Mutating a minibinder against a plant Alba-like protein

The target was a DNA/RNA-binding protein Alba-like domain-containing protein from green plants (Viridiplantae).

Target sequence: MSGGDMAAQAGGDAQQQQQQAVGGNRIQVSSSKKPLFFYVNLAKKYMQQHGDVELSALGLAISTVVTIAEILKNNGLAVEKKIRTSTVEIIDETKARPIQKAKIEIVLGKTDKFEELMAANVGDANAGDGEEQT

Starting binder: MELSIAAIVALFLYLYAERGGLPPSAEVDFRPDGSFTFTIDDKLILDVRREDGEVYYELRRRN

A model of the two together, with the target as the first chain:
């Protein structure tokens, strides 16, 4: 499996991504404990690897997805390609009826300056695995 | 002249509220030239195009 050299040092699984690239560009943003910039950096990585990234979220996490997308647009890294909203039903076995939640899906593509900005580490210098510790 | 993602989301939620609480799905597809298509429940389609600084739009209903 050649061609995996540019995968980050983390990536034993990166070599399998070429067989499943269709699913590899989707980020499900949850109300988890992960900081906002975890998702921002992940989205940048996926755009670099796959060209596009798809962000999706339910309910309260929708604001986080919107914020991620706006940050990437304001940094000049991304343009929106698709925004989809819908209402989904969540079945919870402890409740008599399904709960309805709003869902958002946003597809972002690379700008023409994406590769230039990523190579210069604009807006994210010293943020590699350090996660903005200062 | 770009649309804020937050404004688009607010518009979607507003349209959902106007329908009395059971909103259909809605989608905006953006193109590189800044044009977009806004679709509600695959039936109401608003196509917006920008050419030479002009804005053109067409509203369609499918079935």
């Amino acid at each position: 499996m050649s061609g995996g050299d540019m995968a980050a040092q983390a990536g034993g699984d990166a070599q399998q991504q070429q067989q499943q690239a269709v699913g590899g560009n989707r980020i499900q943003v949850s109300s988890s404990k992960k900081p906002l910039f975890f998702y921002v950096n992940l989205a940048k990585k996926y755009m670099q690897q796959h060209g596009d990234v798809e962000l999706s979220a339910l309910g309260l996490a929708i604001s986080t997805v919107v914020t991620i997308a706006e940050i990437l647009k304001n940094n000049g890294l991304a343009v929106e390609k698709k925004i989809r909203t819908s209402t989904v039903e969540i079945i919870d076995e402890t409740k008599a009826r399904p709960i309805q939640k709003a869902k958002i899906e946003i597809v972002l593509g690379k700008t023409d300056k994406f590769e230039e900005l990523m190579a210069a580490n604009v807006g994210d210098a010293n943020a590699g695995d350090g996660e903005e510790q200062t | 002249m770009e649309l804020s993602i937050a404004a688009i989301v607010a518009l979607f939620l507003y349209l959902y509220a106007e329908r009395g609480g059971l909103p259909p799905s809605a989608e905006v597809d953006f193109r590189p030239d800044g044009s977009f298509t806004f679709t509600i429940d695959d039936k109401l389609i608003l196509d917006v195009r920008r050419e030479d600084g002009e804005v053109y739009y067409e509203l369609r209903r499918r079935n």

All structures and effects on binding described here were computed, not measured.

The first mutant combined p.Ile5Ala in the binder's first helix with p.Phe30Leu in its first strand. Neither original residue had known partners, because the starting design could not be reliably placed on the target. The pair was worth a look because it impaired predicted binding. Placement stayed uncertain, and although both mutations trimmed hydrophobic side chains, neither could be blamed individually.

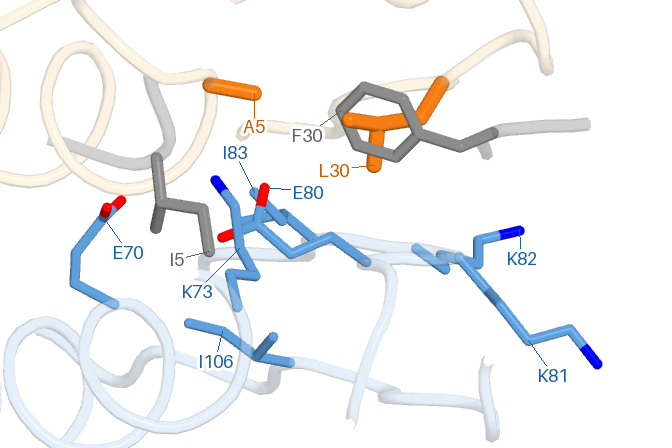
Binder mutations p.Ile5Ala and p.Phe30Leu with target Glu70, Lys73 and Glu80 to Ile83, showing old side chains in gray, new ones in orange and target residues in blue. Dashes in these pictures mark polar contacts in a single prediction; the text counts only contacts that most of the models share.

The next mutant, p.Glu27Arg, reversed a charge on the binder's first strand, where the glutamate had no established contacts. When it was introduced, modelled binding weakened. The arginine had no dependable contacts either, leaving the cause open.

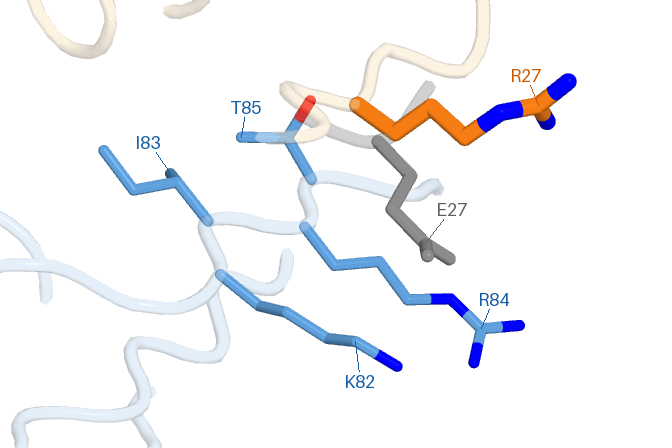
Binder p.Glu27Arg with target Lys82, Ile83, Arg84 and Thr85.

The mutation p.Ile5Lys put a charge in the first helix, in place of an isoleucine with no assignable partners. By the model's reckoning, this variant was a weaker binder than the running best. Its docking was unresolved, though both mutants lacking Ile5 had now fared worse, hinting that hydrophobic bulk was useful there.

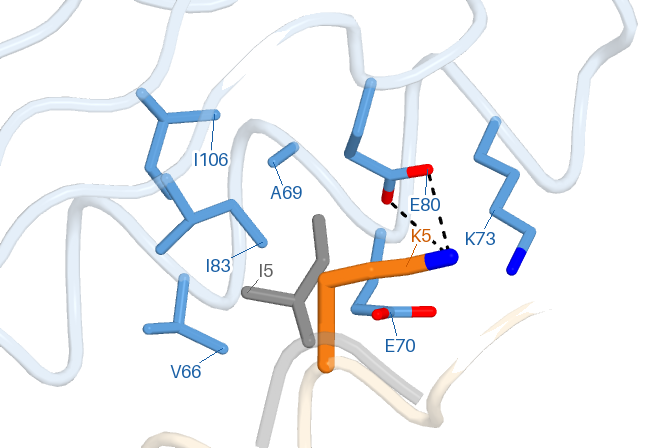
Binder p.Ile5Lys with target residues including Val66, Glu70, Lys73 and Ile83.

With p.Phe30Tyr, a hydroxyl was added to a binder ring whose contacts were still unknown. The predicted affinity roughly equalled that of the running best, which remained the starting design. No clear binding mode emerged, but keeping the aromatic ring may have made the swap tolerable.

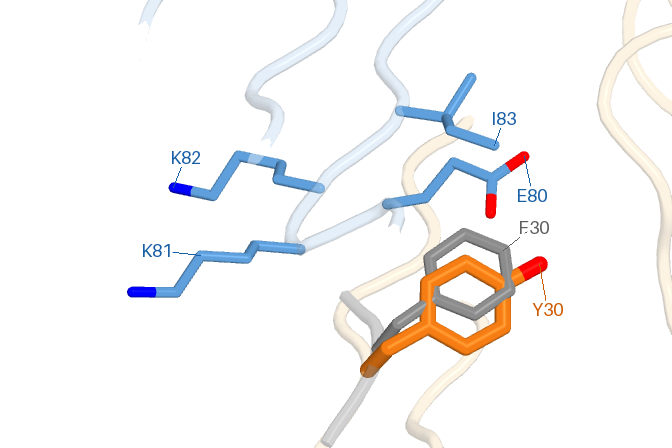
Binder p.Phe30Tyr with target Glu80, Lys81, Lys82 and Ile83.

The mutant p.Glu27Lys gave the strand glutamate, still without defined partners, a different positive replacement. The predicted effect was weaker binding. The complex remained uncertain, but lysine and arginine had behaved alike, suggesting that charge mattered.

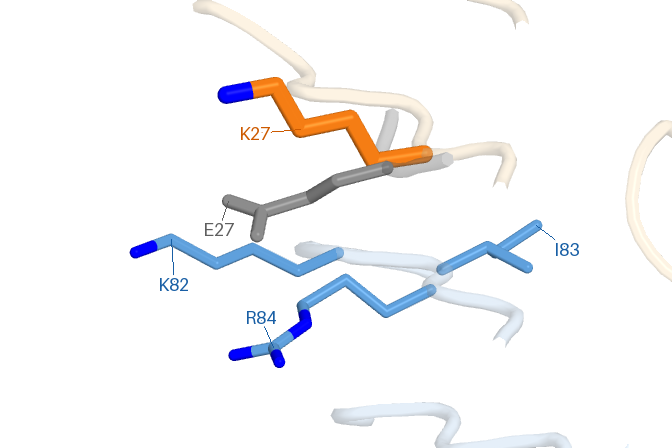
Binder p.Glu27Lys with target Lys82, Ile83 and Arg84.

In p.Glu27Ala, the same glutamate was cut back to a neutral methyl group. This was worth noting because it impaired computed binding. There were again no trustworthy contacts, but loss of the acid, common to all three substitutions, was a simpler explanation than repulsion alone.

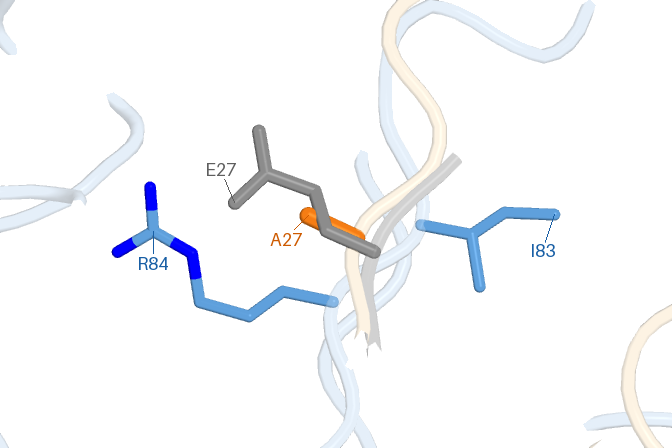
Binder p.Glu27Ala with target Ile83 and Arg84, the old binder laid onto the new pose.

The mutation p.Phe30Gln exchanged the strand's aromatic ring, its partners undetermined, for a polar amide. Once it was introduced, predicted binding weakened. The model could not settle on a placement, though the contrast with tyrosine suggested a preference for a ring.

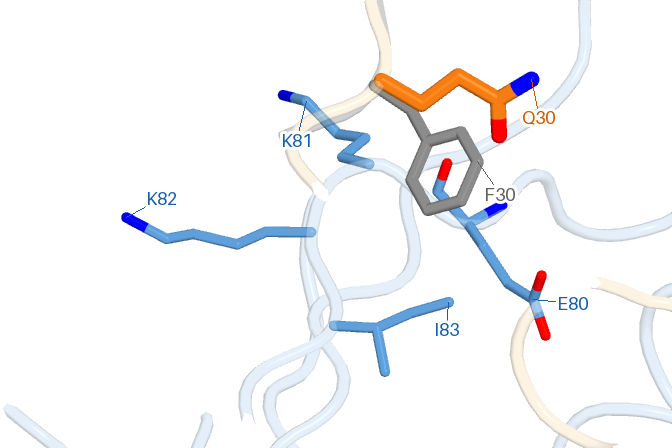
Binder p.Phe30Gln with target Glu80, Lys81, Lys82 and Ile83.

Near the binder's N-terminus, p.Glu2Gln neutralized a loop residue with no established contacts. The model reckoned this variant about as good a binder as the running best. Docking stayed ambiguous, and the starting design was retained.

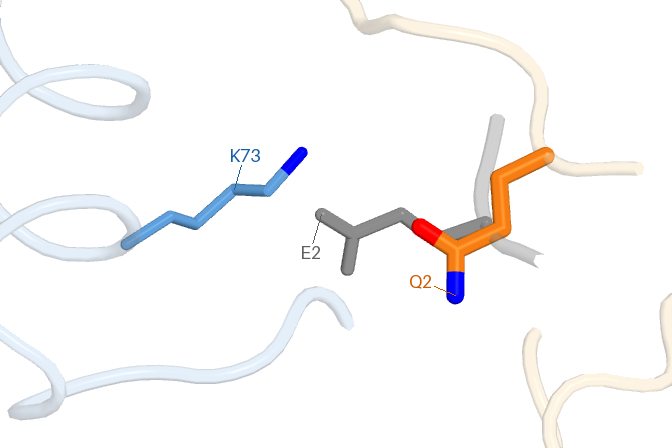
Binder p.Glu2Gln with target Lys73.

The next mutant paired p.Phe12Leu in the first helix with p.Ser25Asp in the loop before the first strand. Neither old residue had identifiable partners. The predicted affinity exceeded that of the running best, and both mutations were carried forward. The binder now had a credible placement, with Asp25 resting against target Ser86 and Leu12 making no consistent target contact. The aspartate may have suited the basic target strand, which carries Lys81, Lys82 and Arg84, or the leucine may have adjusted the binder's own packing. The two effects could not be separated.

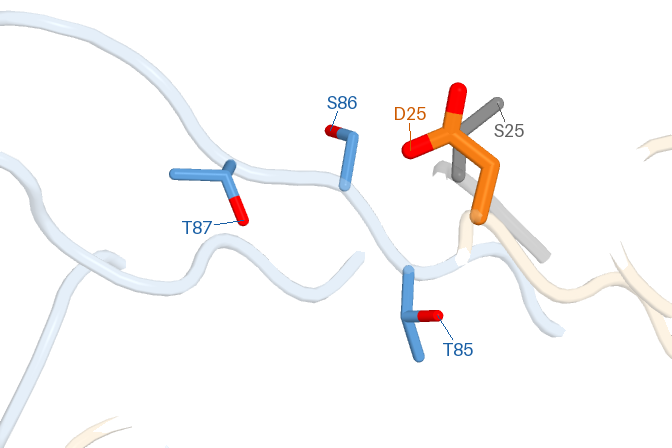
Binder p.Ser25Asp with target Thr85, Ser86 and Thr87.

On this background, p.Ala26Trp was combined with p.Phe30Gln. The backbone of binder Ala26 had hydrogen-bonded to target Thr85. Binder Phe30 had lain against target Glu80, Lys81 and Ile83, pairing its backbone with Lys81. The expected effect of the two mutations was weaker binding, and the reliable placement disappeared. Both ends of a strand-to-strand pairing had plausibly been disturbed, but since glutamine had already fared poorly alone, tryptophan's share was unknown.

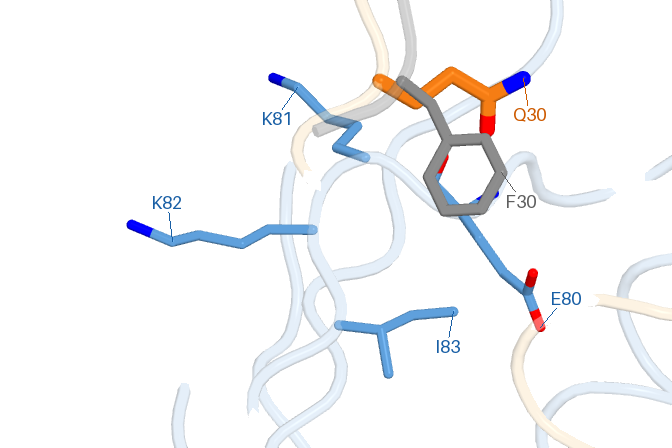
Binder p.Phe30Gln with target Glu80, Lys81, Lys82 and Ile83.

The single mutation p.Ala26Leu enlarged the binder residue whose backbone bonded to target Thr85. It was worth a look because it greatly improved predicted binding, and it became the running best. Leu26 kept the same hydrogen bonds, while binder Glu27 stopped packing against target Lys82. These contacts did not explain so large a gain. Leucine favors strands more than alanine does and offers more hydrophobic surface, so it may have steadied the pairing.

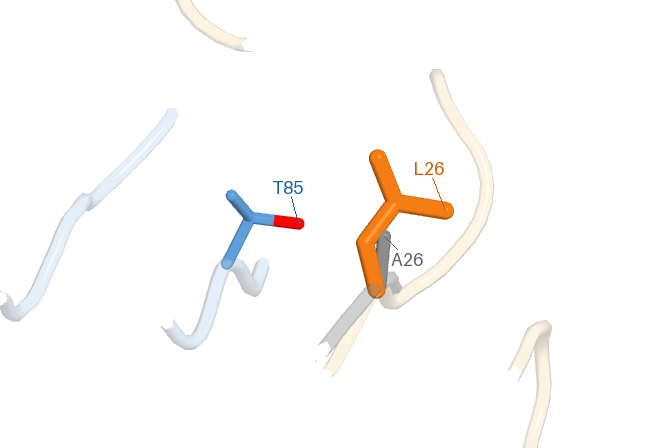
Binder p.Ala26Leu with target Thr85, the old binder laid onto the new pose.

Next, p.Asp25Thr replaced the binder's loop aspartate, which now only grazed target Thr85, Ser86 and Thr87. With it introduced, modelled binding weakened sharply. Thr25 brushed target Arg84, Thr85 and Ser86. Binder Glu27 regained its contact with target Lys82, but binder Val28 lost its packing on target Ile83. Aspartate may therefore have mattered through its charge or the shape it gave the loop, rather than through direct contact.

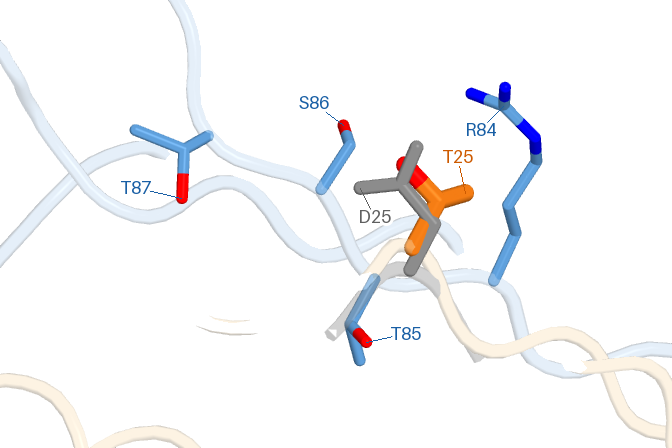
Binder p.Asp25Thr with target Arg84, Thr85, Ser86 and Thr87.

In the binder's first helix, p.Ala7Gln lengthened a residue that had scarcely reached Val66 on a target helix. By the model's reckoning, the variant was a stronger binder than the running best, and it was kept. Gln7 packed against both Val66 and Glu70 of the target. Its methylene groups probably covered the valine, while its polar tip was compatible with the glutamate.

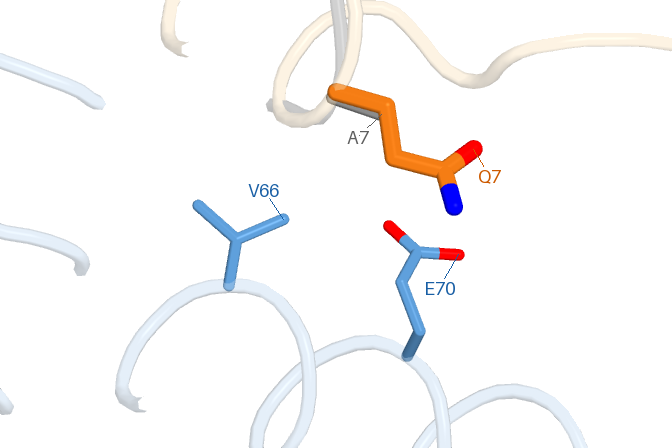
Binder p.Ala7Gln with target Val66 and Glu70.

The mutant p.Phe36Trp enlarged a residue on the binder's second strand that had no lasting contact with the target. Its computed affinity trailed that of the running best. Trp36 also stayed off the interface, although binder Tyr14 gained a hydrogen bond to target Ser63. The contacts did not account for the decline; the bigger ring may have crowded the binder's own fold.

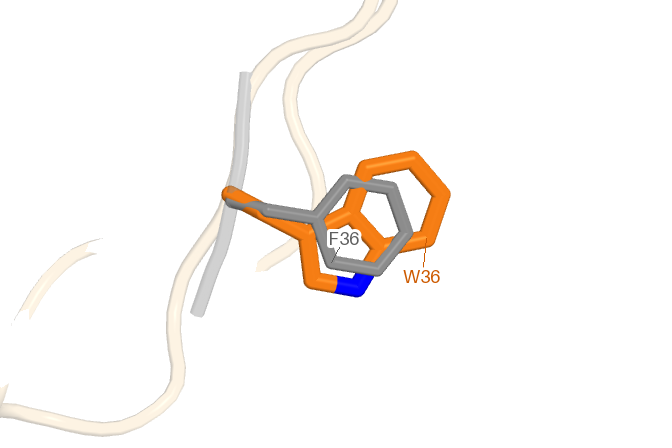
Binder p.Phe36Trp, with no target residue close enough to be drawn.

Two mutations in the first helix, p.Val9Ile and p.Glu18Gln, were then made together. Binder Val9 had only skimmed target Thr85 and Ile104, and Glu18 had no regular target contact. The predicted effect was stronger binding, and both were carried forward. Ile9 sat against target Ile83, whereas Gln18 remained out of contact. The extra carbon plausibly improved the hydrophobic fit, but a benefit from removing the charge could not be excluded.

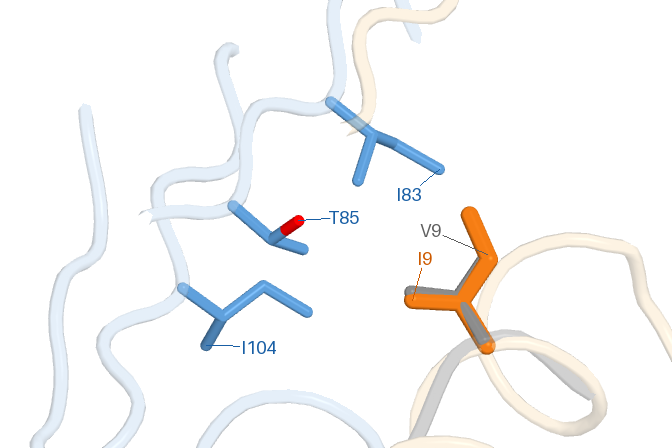
Binder p.Val9Ile with target Ile83, Thr85 and Ile104.

The combination of p.Asp25Leu and p.Leu26Asp swapped two neighboring binder residues. Asp25 had lightly touched target Thr85, Ser86 and Thr87, while Leu26 had both packed against Thr85 and bonded to it through the backbone. The swap was worth a look because it severely impaired predicted binding. The binder could no longer be placed with confidence. Aspartate is a poor strand former and may have upset the pairing, though its removal from position 25 could have been enough.

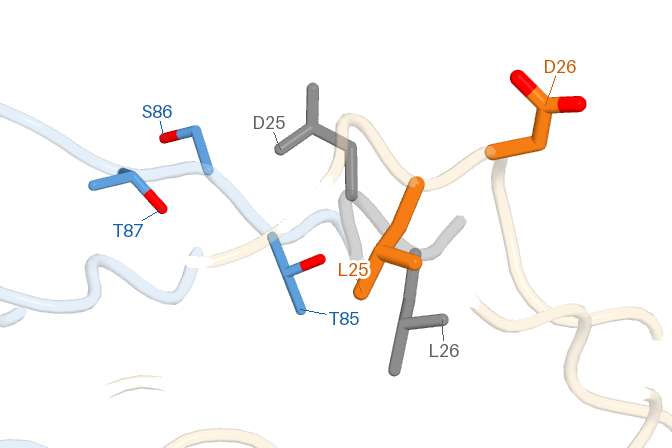
Binder p.Asp25Leu and p.Leu26Asp with target Thr85, Ser86 and Thr87.

The mutation p.Asp25Tyr put a large ring in place of the aspartate and its glancing contacts with target Thr85 to Thr87. When it was introduced, predicted binding weakened. Tyr25 packed against target Thr85 and Ser86, and the backbone of binder Pro24 gained a hydrogen bond to Thr85, but binder Leu22 came away from target Thr87. As with threonine, new contacts apparently did not make up for losing the small acidic residue.

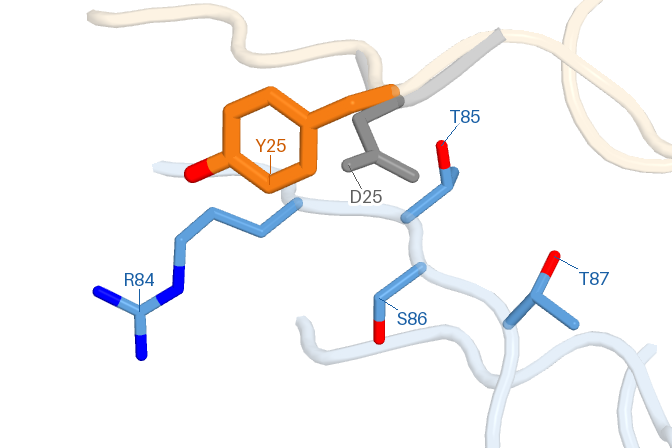
Binder p.Asp25Tyr with target Arg84, Thr85, Ser86 and Thr87.

In the same binder loop, p.Leu22Lys replaced the leucine that leaned on target Thr87. The model reckoned the variant about as good a binder as the running best, and it was not adopted. Lys22 kept the contact with Thr87, probably because its aliphatic stem could stand in for leucine.

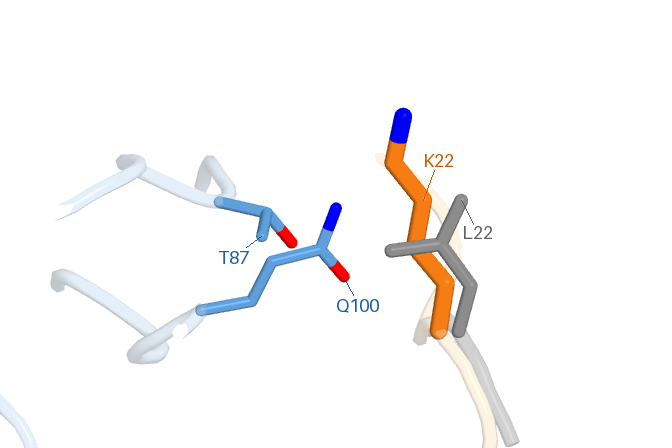
Binder p.Leu22Lys with target Thr87 and Gln100.

The best design overall carried p.Ala7Gln, p.Val9Ile, p.Phe12Leu, p.Glu18Gln, p.Ser25Asp and p.Ala26Leu. It was predicted to bind far better than the starting design, with a confidently modelled interface.

Final binder: MELSIAQIIALLLYLYAQRGGLPPDLEVDFRPDGSFTFTIDDKLILDVRREDGEVYYELRRRN

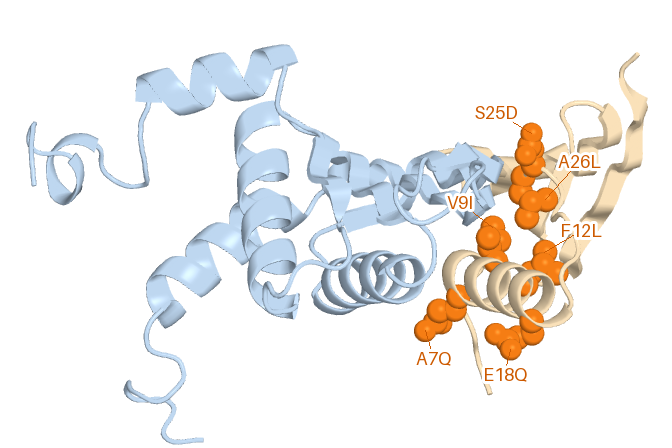
The whole final complex, with the target in pale blue, the binder in pale orange and side chains that differ from the start as orange spheres.

The predictions favored a binder that laid a strand alongside the target's Lys81 to Thr85 stretch. Binder Leu26, Val28 and Phe30 paired their backbones with target Thr85, Ile83 and Lys81, respectively, and their hydrophobic side chains packed along that strand. Leucine did much better than alanine at position 26, and position 30 appeared to want an aromatic ring. Between these residues, acids suited the target's basic side chains: binder Glu27 and Asp29 formed salt bridges with Lys82, and Glu27 also lay against Arg84. Aspartate was the preferred residue at binder position 25 despite its light contacts, while position 22 accepted leucine or lysine against target Thr87.

The binder's first helix supplied the rest of the modelled interface. Hydrophobic Ile9 met target Ile83, and Leu13 met target Ile62, Thr85 and Ala102. Binder Ala6 and Gln7 covered target Val66, while polar side chains suited target Glu70, which touched Gln7 and hydrogen-bonded to binder Ser4.

The predictions argued against replacing binder Asp25 or enlarging Phe36 to tryptophan. With less certainty, because those complexes were poorly defined, they also disfavored removing the acid at position 27, putting glutamine at position 30 and putting lysine at position 5.